Reshaping a nanobody against a cupin domain

Our target is a ChrR-like cupin domain-containing protein from Streptomycetaceae.

Target sequence: MTDLPKGWDIAHDGELAGTEWIPWGTDGRARAKIAARADGYHVAVVEAEPGYRTDPHIHENTEFFYLIEGRVSNQGHTITAGGLFAAAVGSEHNDFVAETKVKYLSIFKL

Starting nanobody, numbered sequentially along the chain: QVQLVESGGGLVQVGGSLRLSCVVSGSTFGQIYMGWYRQAPGKRREMVADIWLGGLAGYAGSVKGRFTISRDNAKKTSYLQMNNVKPEDTGVYYCRLAGYTSYWGQGTQVTVSS

In silico complex, binder last:
Amino acid sequence: MTDLPKGWDIAHDGELAGTEWIPWGTDGRARAKIAARADGYHVAVVEAEPGYRTDPHIHENTEFFYLIEGRVSNQGHTITAGGLFAAAVGSEHNDFVAETKVKYLSIFKL
Amino acid sequence: QVQLVESGGGLVQVGGSLRLSCVVSGSTFGQIYMGWYRQAPGKRREMVADIWLGGLAGYAGSVKGRFTISRDNAKKTSYLQMNNVKPEDTGVYYCRLAGYTSYWGQGTQVTVSS
């Protein structure tokens, strides 16, 4: 009854609410839902506590980020709800910290 | 010095079953993603199945319903159960551990005899 169109993945709000949380990051301060995927890209909904930070890394693929709630410090810039970034392949990501409790989308390719 | 070692490959008859294992050694088994990929001669490496740290699994359409991925975090091991194998499943199967950095195993050959 609900087969998706070829090449599409759709996460309705009811299905997303039922999607399992998985641990995110290495310090226990974040969790995520993998909401959709296409062409090797993943759309993750991430919730994190204040003080959550990522380990330094080089982007192997472009990453997109959209802040739904809260405030982060990212690469020396403050981002508040409604703000976003795009980070190109080869760029260094070495300064990401949740300054408040946050909720955001992370769109990345593994 | 993270290393992934696949095992369990070999010759299997059409319609048969085979279980692949991937053991992770090295610093930590905290990566959020493990996957199985395969490559047939002359073709690109393709995703077969993957599994997230919390147990969420995904499958390529060509293997859905026939293959099952699982992981045992205590043993630092990922498993791929291959049932009802087809000639098209022939190839080298690679295990992947991913997060900020990807690690690959050296591969294990699966050959489906008709």

Every structure and binding outcome here is a computational estimate, and none has been measured.

We begin with the starting nanobody as our template, the best design so far, and make two substitutions: tyrosine 33 to phenylalanine in CDR1 and leucine 56 to tyrosine in CDR2. Tyr33 rests against the target's Leu110, and Leu56 against its Ile34. The pair gives a far poorer predicted binder, and we keep neither. No reliable pose emerges. The lost hydroxyl or the added bulk could be responsible, but we cannot separate them.

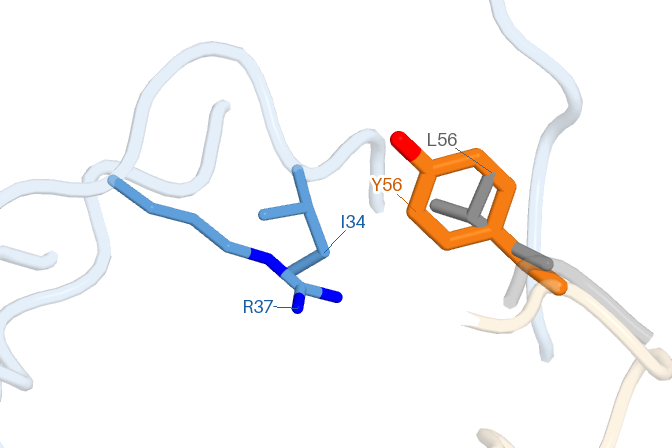
Leucine 56 to tyrosine near the target's Ile34 and Arg37, with the old side chain gray, the new one orange and target residues blue. Throughout, dashed lines are the polar contacts of just the one model drawn; the description keeps to bonds found in a majority of the models.

Next comes isoleucine 32 to aspartate, in CDR1, where the isoleucine lies against the target's Trp24. This is a far poorer predicted binder, so the template stands. The model cannot place it with confidence, probably because a charged group that prefers water replaces a hydrophobic partner for the indole ring.

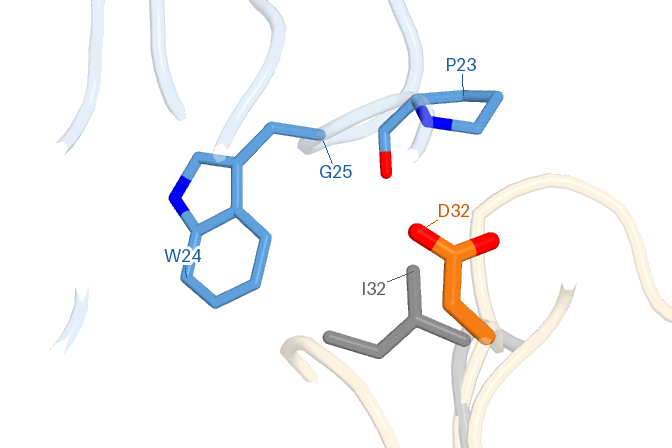
Isoleucine 32 to aspartate, beside the target's Pro23, Trp24 and Gly25.

In CDR3 we try tyrosine 100 to lysine. The ring sits against the target's Asp55 and His57. The result is a poorer predicted binder, and we set it aside. Its pose is uncertain. You might expect lysine to pair with the aspartate, but a long, flexible, charged chain seems ill suited to this spot.

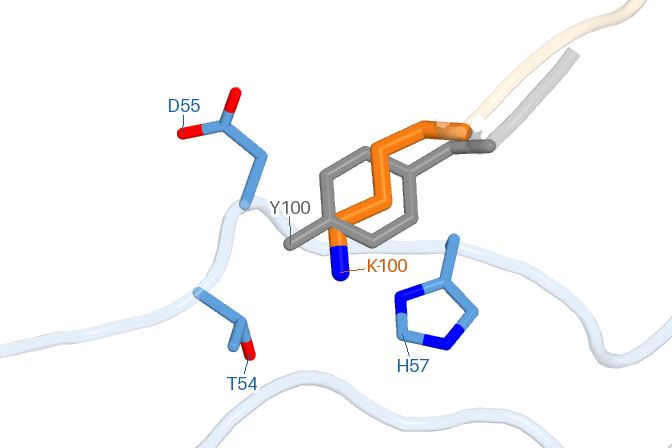
Tyrosine 100 to lysine, with the target's Thr54, Asp55 and His57.

Now take tryptophan 52 to serine, in CDR2. The tryptophan nestles among the target's Ile22, Trp24, Ile34, His42, Phe108 and Leu110. We get a far poorer predicted binder and retain the tryptophan. No dependable complex appears, presumably because serine leaves this largely hydrophobic pocket unfilled.

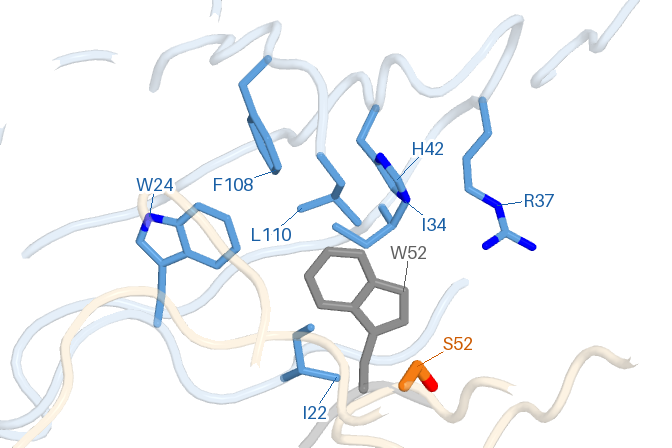
Tryptophan 52 to serine, amid the target's Ile22, Trp24, Ile34, Arg37, His42, Phe108 and Leu110.

The following step is serine 102 to isoleucine, at a CDR3 position that just grazes the target's Glu60. It is a poorer predicted binder and is dropped. With no trustworthy pose, we can only suspect that a branched, oily side chain fits badly beside the acid.

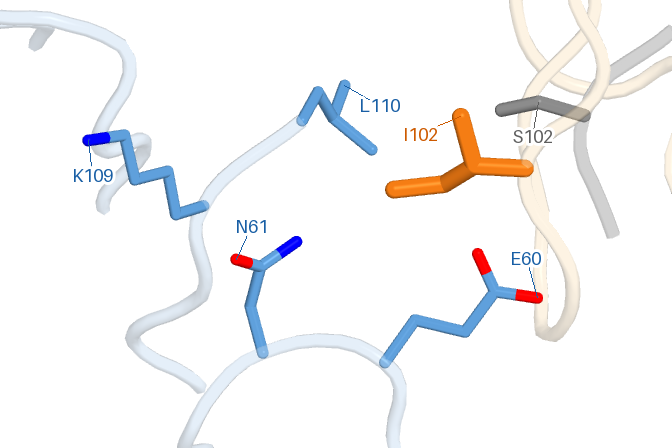
Serine 102 to isoleucine, near the target's Glu60, Asn61, Lys109 and Leu110.

We return to the ring that meets the target's Asp55 and His57, changing tyrosine 100 to serine. Predicted binding is about the same, and the template stays. Serine keeps only a faint contact with Asp55. So the ring appears dispensable, and the trouble with lysine more likely came from what it added.

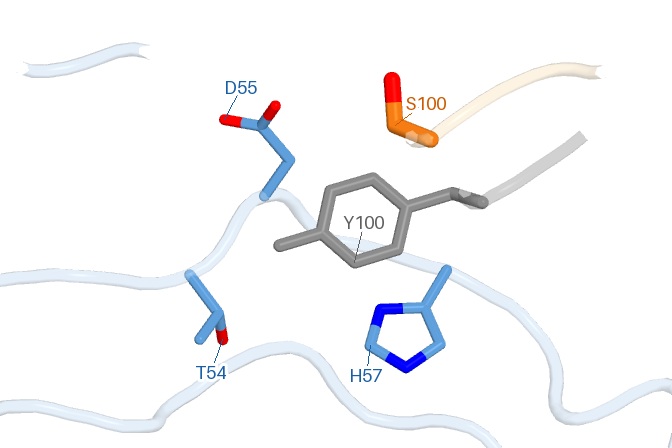
Tyrosine 100 to serine, with the target's Thr54, Asp55 and His57.

In CDR2, consider glycine 58 to proline. The glycine brushes the target's Arg37. This variant is a far poorer predicted binder, and we discard it. It has no convincing pose. Proline restricts the backbone and removes its amide hydrogen, which may distort this stretch of the nanobody.

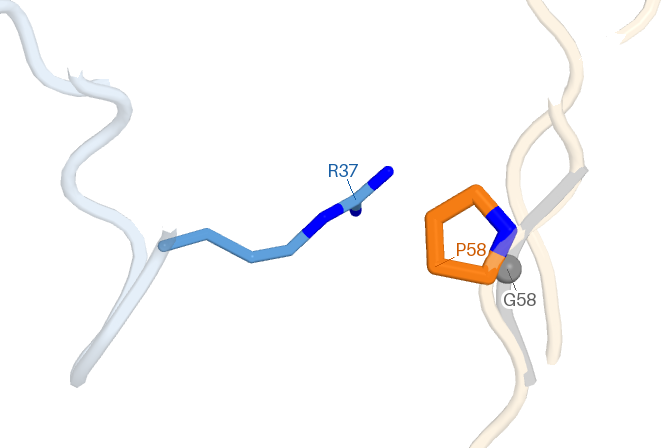
Glycine 58 to proline near the target's Arg37, with the variant laid onto the earlier pose.

Then we try serine 102 to glycine, removing the side chain that skims the target's Glu60. It is neither a better nor a poorer predicted binder, so serine stays. The glycine backbone hydrogen-bonds to Glu60. The nanobody's Phe29 gains contact with the target's Asp55, while its Arg96 loses contact with the target's Leu110. These shifts may cancel, and a small residue seems adequate here.

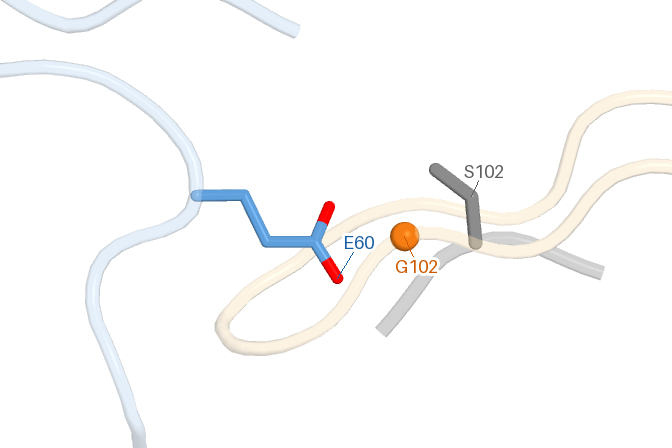
Serine 102 to glycine, beside the target's Glu60.

Our next substitution is tryptophan 52 to glutamate, in the pocket lined by target residues such as Trp24 and Phe108. Out comes a far poorer predicted binder, which we leave behind. The pose is unresolved. Although the target's Arg37 is nearby, its charge probably cannot compensate for losing the ring and burying an acid.

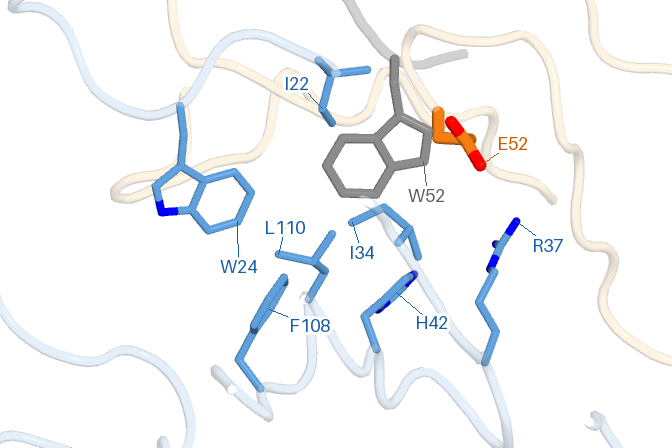
Tryptophan 52 to glutamate, amid the target's Ile22, Trp24, Ile34, Arg37, His42, Phe108 and Leu110.

In CDR1 we change phenylalanine 29 to serine. The phenylalanine has no consistent contact with the target. This is a better predicted binder, and it becomes the template. Ser29 lightly meets the target's Thr26. Elsewhere, the nanobody's Leu56 reaches the target's Ile22, and its Arg96 hydrogen-bonds to the backbone of the target's Leu110. The benefit may be indirect, with the smaller residue letting the nanobody settle differently.

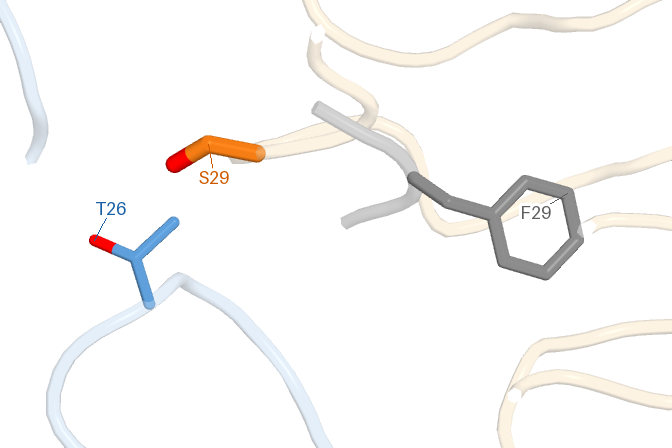
Phenylalanine 29 to serine near the target's Thr26, with the old binder laid onto the new pose.

Now we combine tryptophan 52 to threonine with glycine 54 to phenylalanine, both in CDR2. Trp52 fills the hydrophobic pocket, while Gly54 grazes the target's Glu20 and Pro23. Together they make a far poorer predicted binder, and neither is kept. No credible pose is found. The earlier steps suggest that losing the tryptophan could suffice, so we cannot judge the phenylalanine alone.

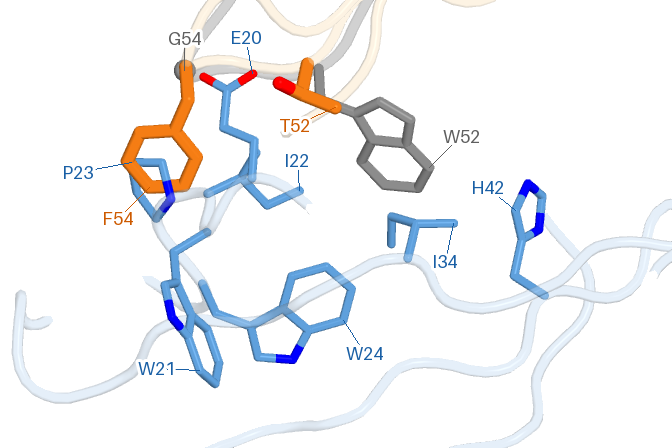
Tryptophan 52 to threonine and glycine 54 to phenylalanine, laid onto the earlier pose, with the target's Glu20, Trp21, Ile22, Pro23, Trp24, Ile34 and His42.

Next is glutamine 31 to leucine, at a CDR1 position with no lasting target contact. The prediction is essentially unchanged, as is our template. Leucine also stays clear of the target. The nanobody's Ala98 gains contact with the target's Leu110, but its Ile32 and Leu56 slip from the target's Trp24 and Ile22, and its Tyr100 loses a hydrogen bond to the target's Asp55 backbone. The contacts do not explain why this comes out even.

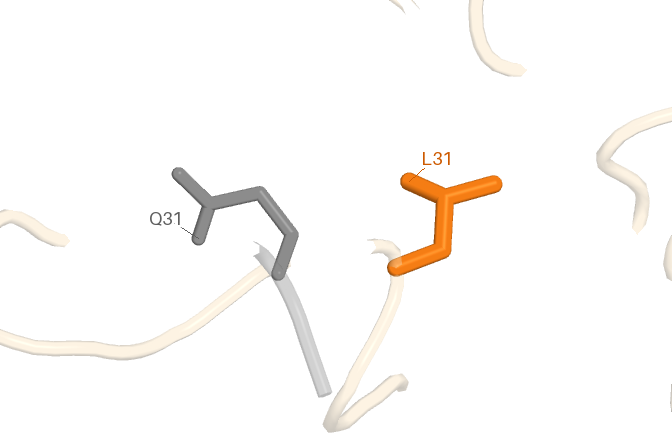
Glutamine 31 to leucine, with the old binder laid onto the new pose and no target residue close enough to draw.

Next door we try glycine 30 to aspartate, where glycine brushes the target's Thr26. This is a comparable predicted binder, and we do not adopt it. The aspartate makes no persistent target contact, so its charge probably stays in water.

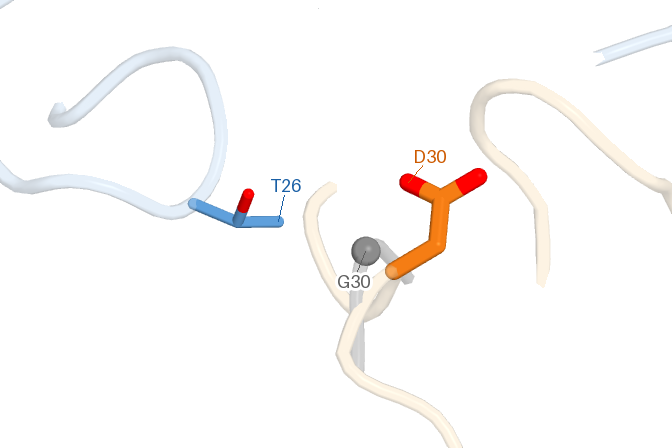
Glycine 30 to aspartate, near the target's Thr26.

In CDR3 we pair tyrosine 100 to leucine with serine 102 to lysine. In this template, Tyr100 lies against the target's Thr54, Asp55 and His57 and hydrogen-bonds to the Asp55 backbone, while the Ser102 backbone bonds to the target's Glu60. The combination is a poorer predicted binder, so both are dropped. Leu100 meets the target's Thr26 instead, and Lys102 only skims its Glu60, Lys109 and Leu110. The nanobody's Arg96 loses its hold on the target's Leu110, and its Leu56 leaves the target's Ile22. The loop seems displaced, though either substitution could be the cause.

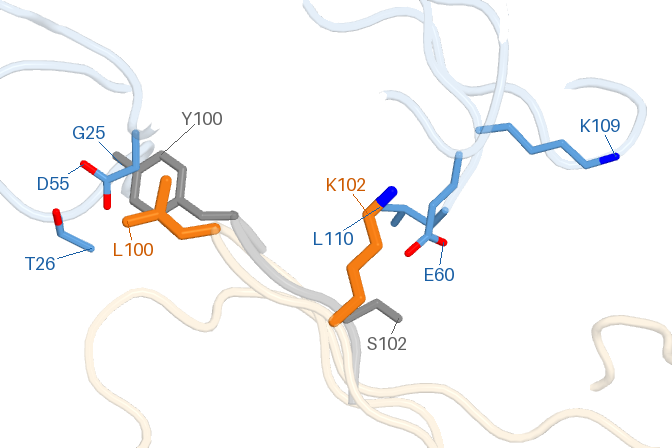
Tyrosine 100 to leucine and serine 102 to lysine, with the old binder laid onto the new pose, near the target's Gly25, Thr26, Asp55, Glu60, Lys109 and Leu110.

Staying in CDR3, we change glycine 99 to leucine. The glycine makes only glancing contact with the target's Leu110. Here we get a better predicted binder, and we carry it forward. Leu99 presses against the target's Trp24, Phe108 and Leu110, extending the hydrophobic cluster around the nanobody's Trp52. That burial apparently outweighs the loss of the hydrogen bonds from the nanobody's Arg96 and Tyr100 to the target's backbone.

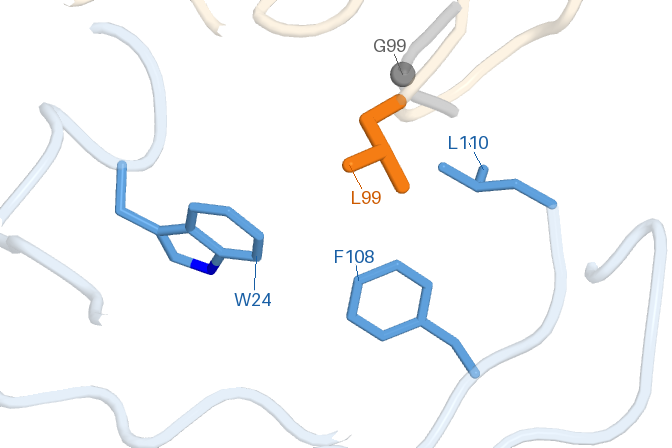
Glycine 99 to leucine, with the target's Trp24, Phe108 and Leu110.

Back in CDR2, we make alanine 57 to threonine and glycine 58 to tyrosine. Ala57 has no regular target contact, and Gly58 just reaches the target's Arg37. The result is a better predicted binder and our new template. Thr57 remains out of contact, while Tyr58 lies against Arg37, possibly in a cation–pi interaction. Tyrosine is the likelier contributor, but it is never tested alone.

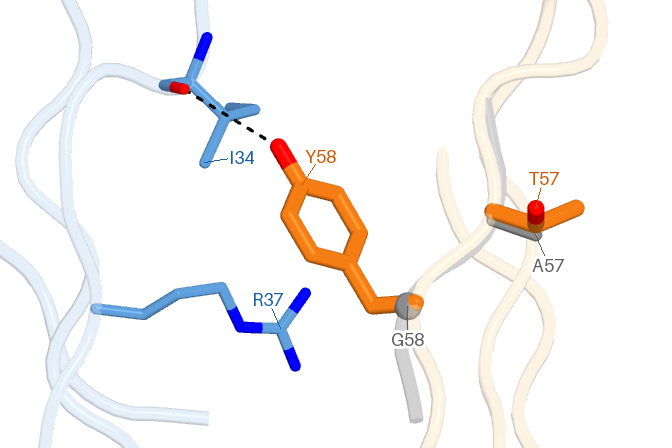
Glycine 58 to tyrosine and alanine 57 to threonine, near the target's Ile34 and Arg37.

That is our best design overall, carrying Ser29, Thr57, Tyr58 and Leu99. It is a far better predicted binder than the start, with a confidently modelled interface.

Final sequence: QVQLVESGGGLVQVGGSLRLSCVVSGSTSGQIYMGWYRQAPGKRREMVADIWLGGLTYYAGSVKGRFTISRDNAKKTSYLQMNNVKPEDTGVYYCRLALYTSYWGQGTQVTVSS

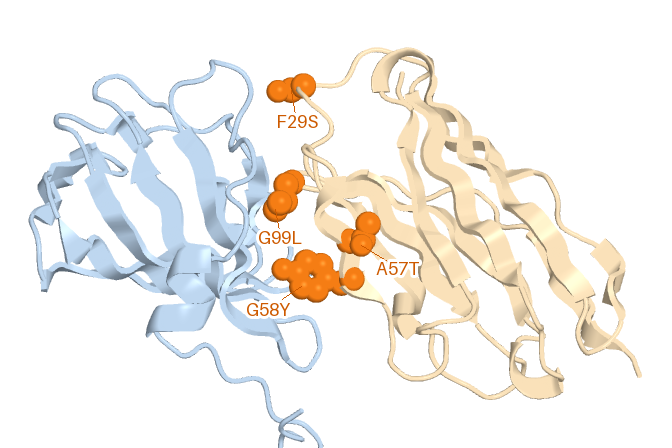
The final complex, with the target pale blue, the nanobody pale orange and the side chains that differ from the start as orange spheres.

So what does this target want? The predictions favor covering its hydrophobic patch around Trp24, Phe108 and Leu110, using the nanobody's Trp52 as the anchor, with leucine at 99 and isoleucine at 32 alongside. The nanobody's Tyr33, Leu53, Leu56 and Arg96 add surrounding contacts, though none is tested alone. At the target's Arg37, the favored design has a salt bridge from nanobody Asp50 and an aromatic ring at 58. Small, polar residues suit the edges: in the final model, the nanobody's Ser29 and Ser102 hydrogen-bond to the target's Asp55 and Glu60, respectively. Nanobody position 100 accepts tyrosine or serine, and the substitutions tried at 30 and 31 matter little. The predictions argue against small or charged replacements for Trp52, an acid at 32, proline at 58, lysine at 100 and bulk at 102.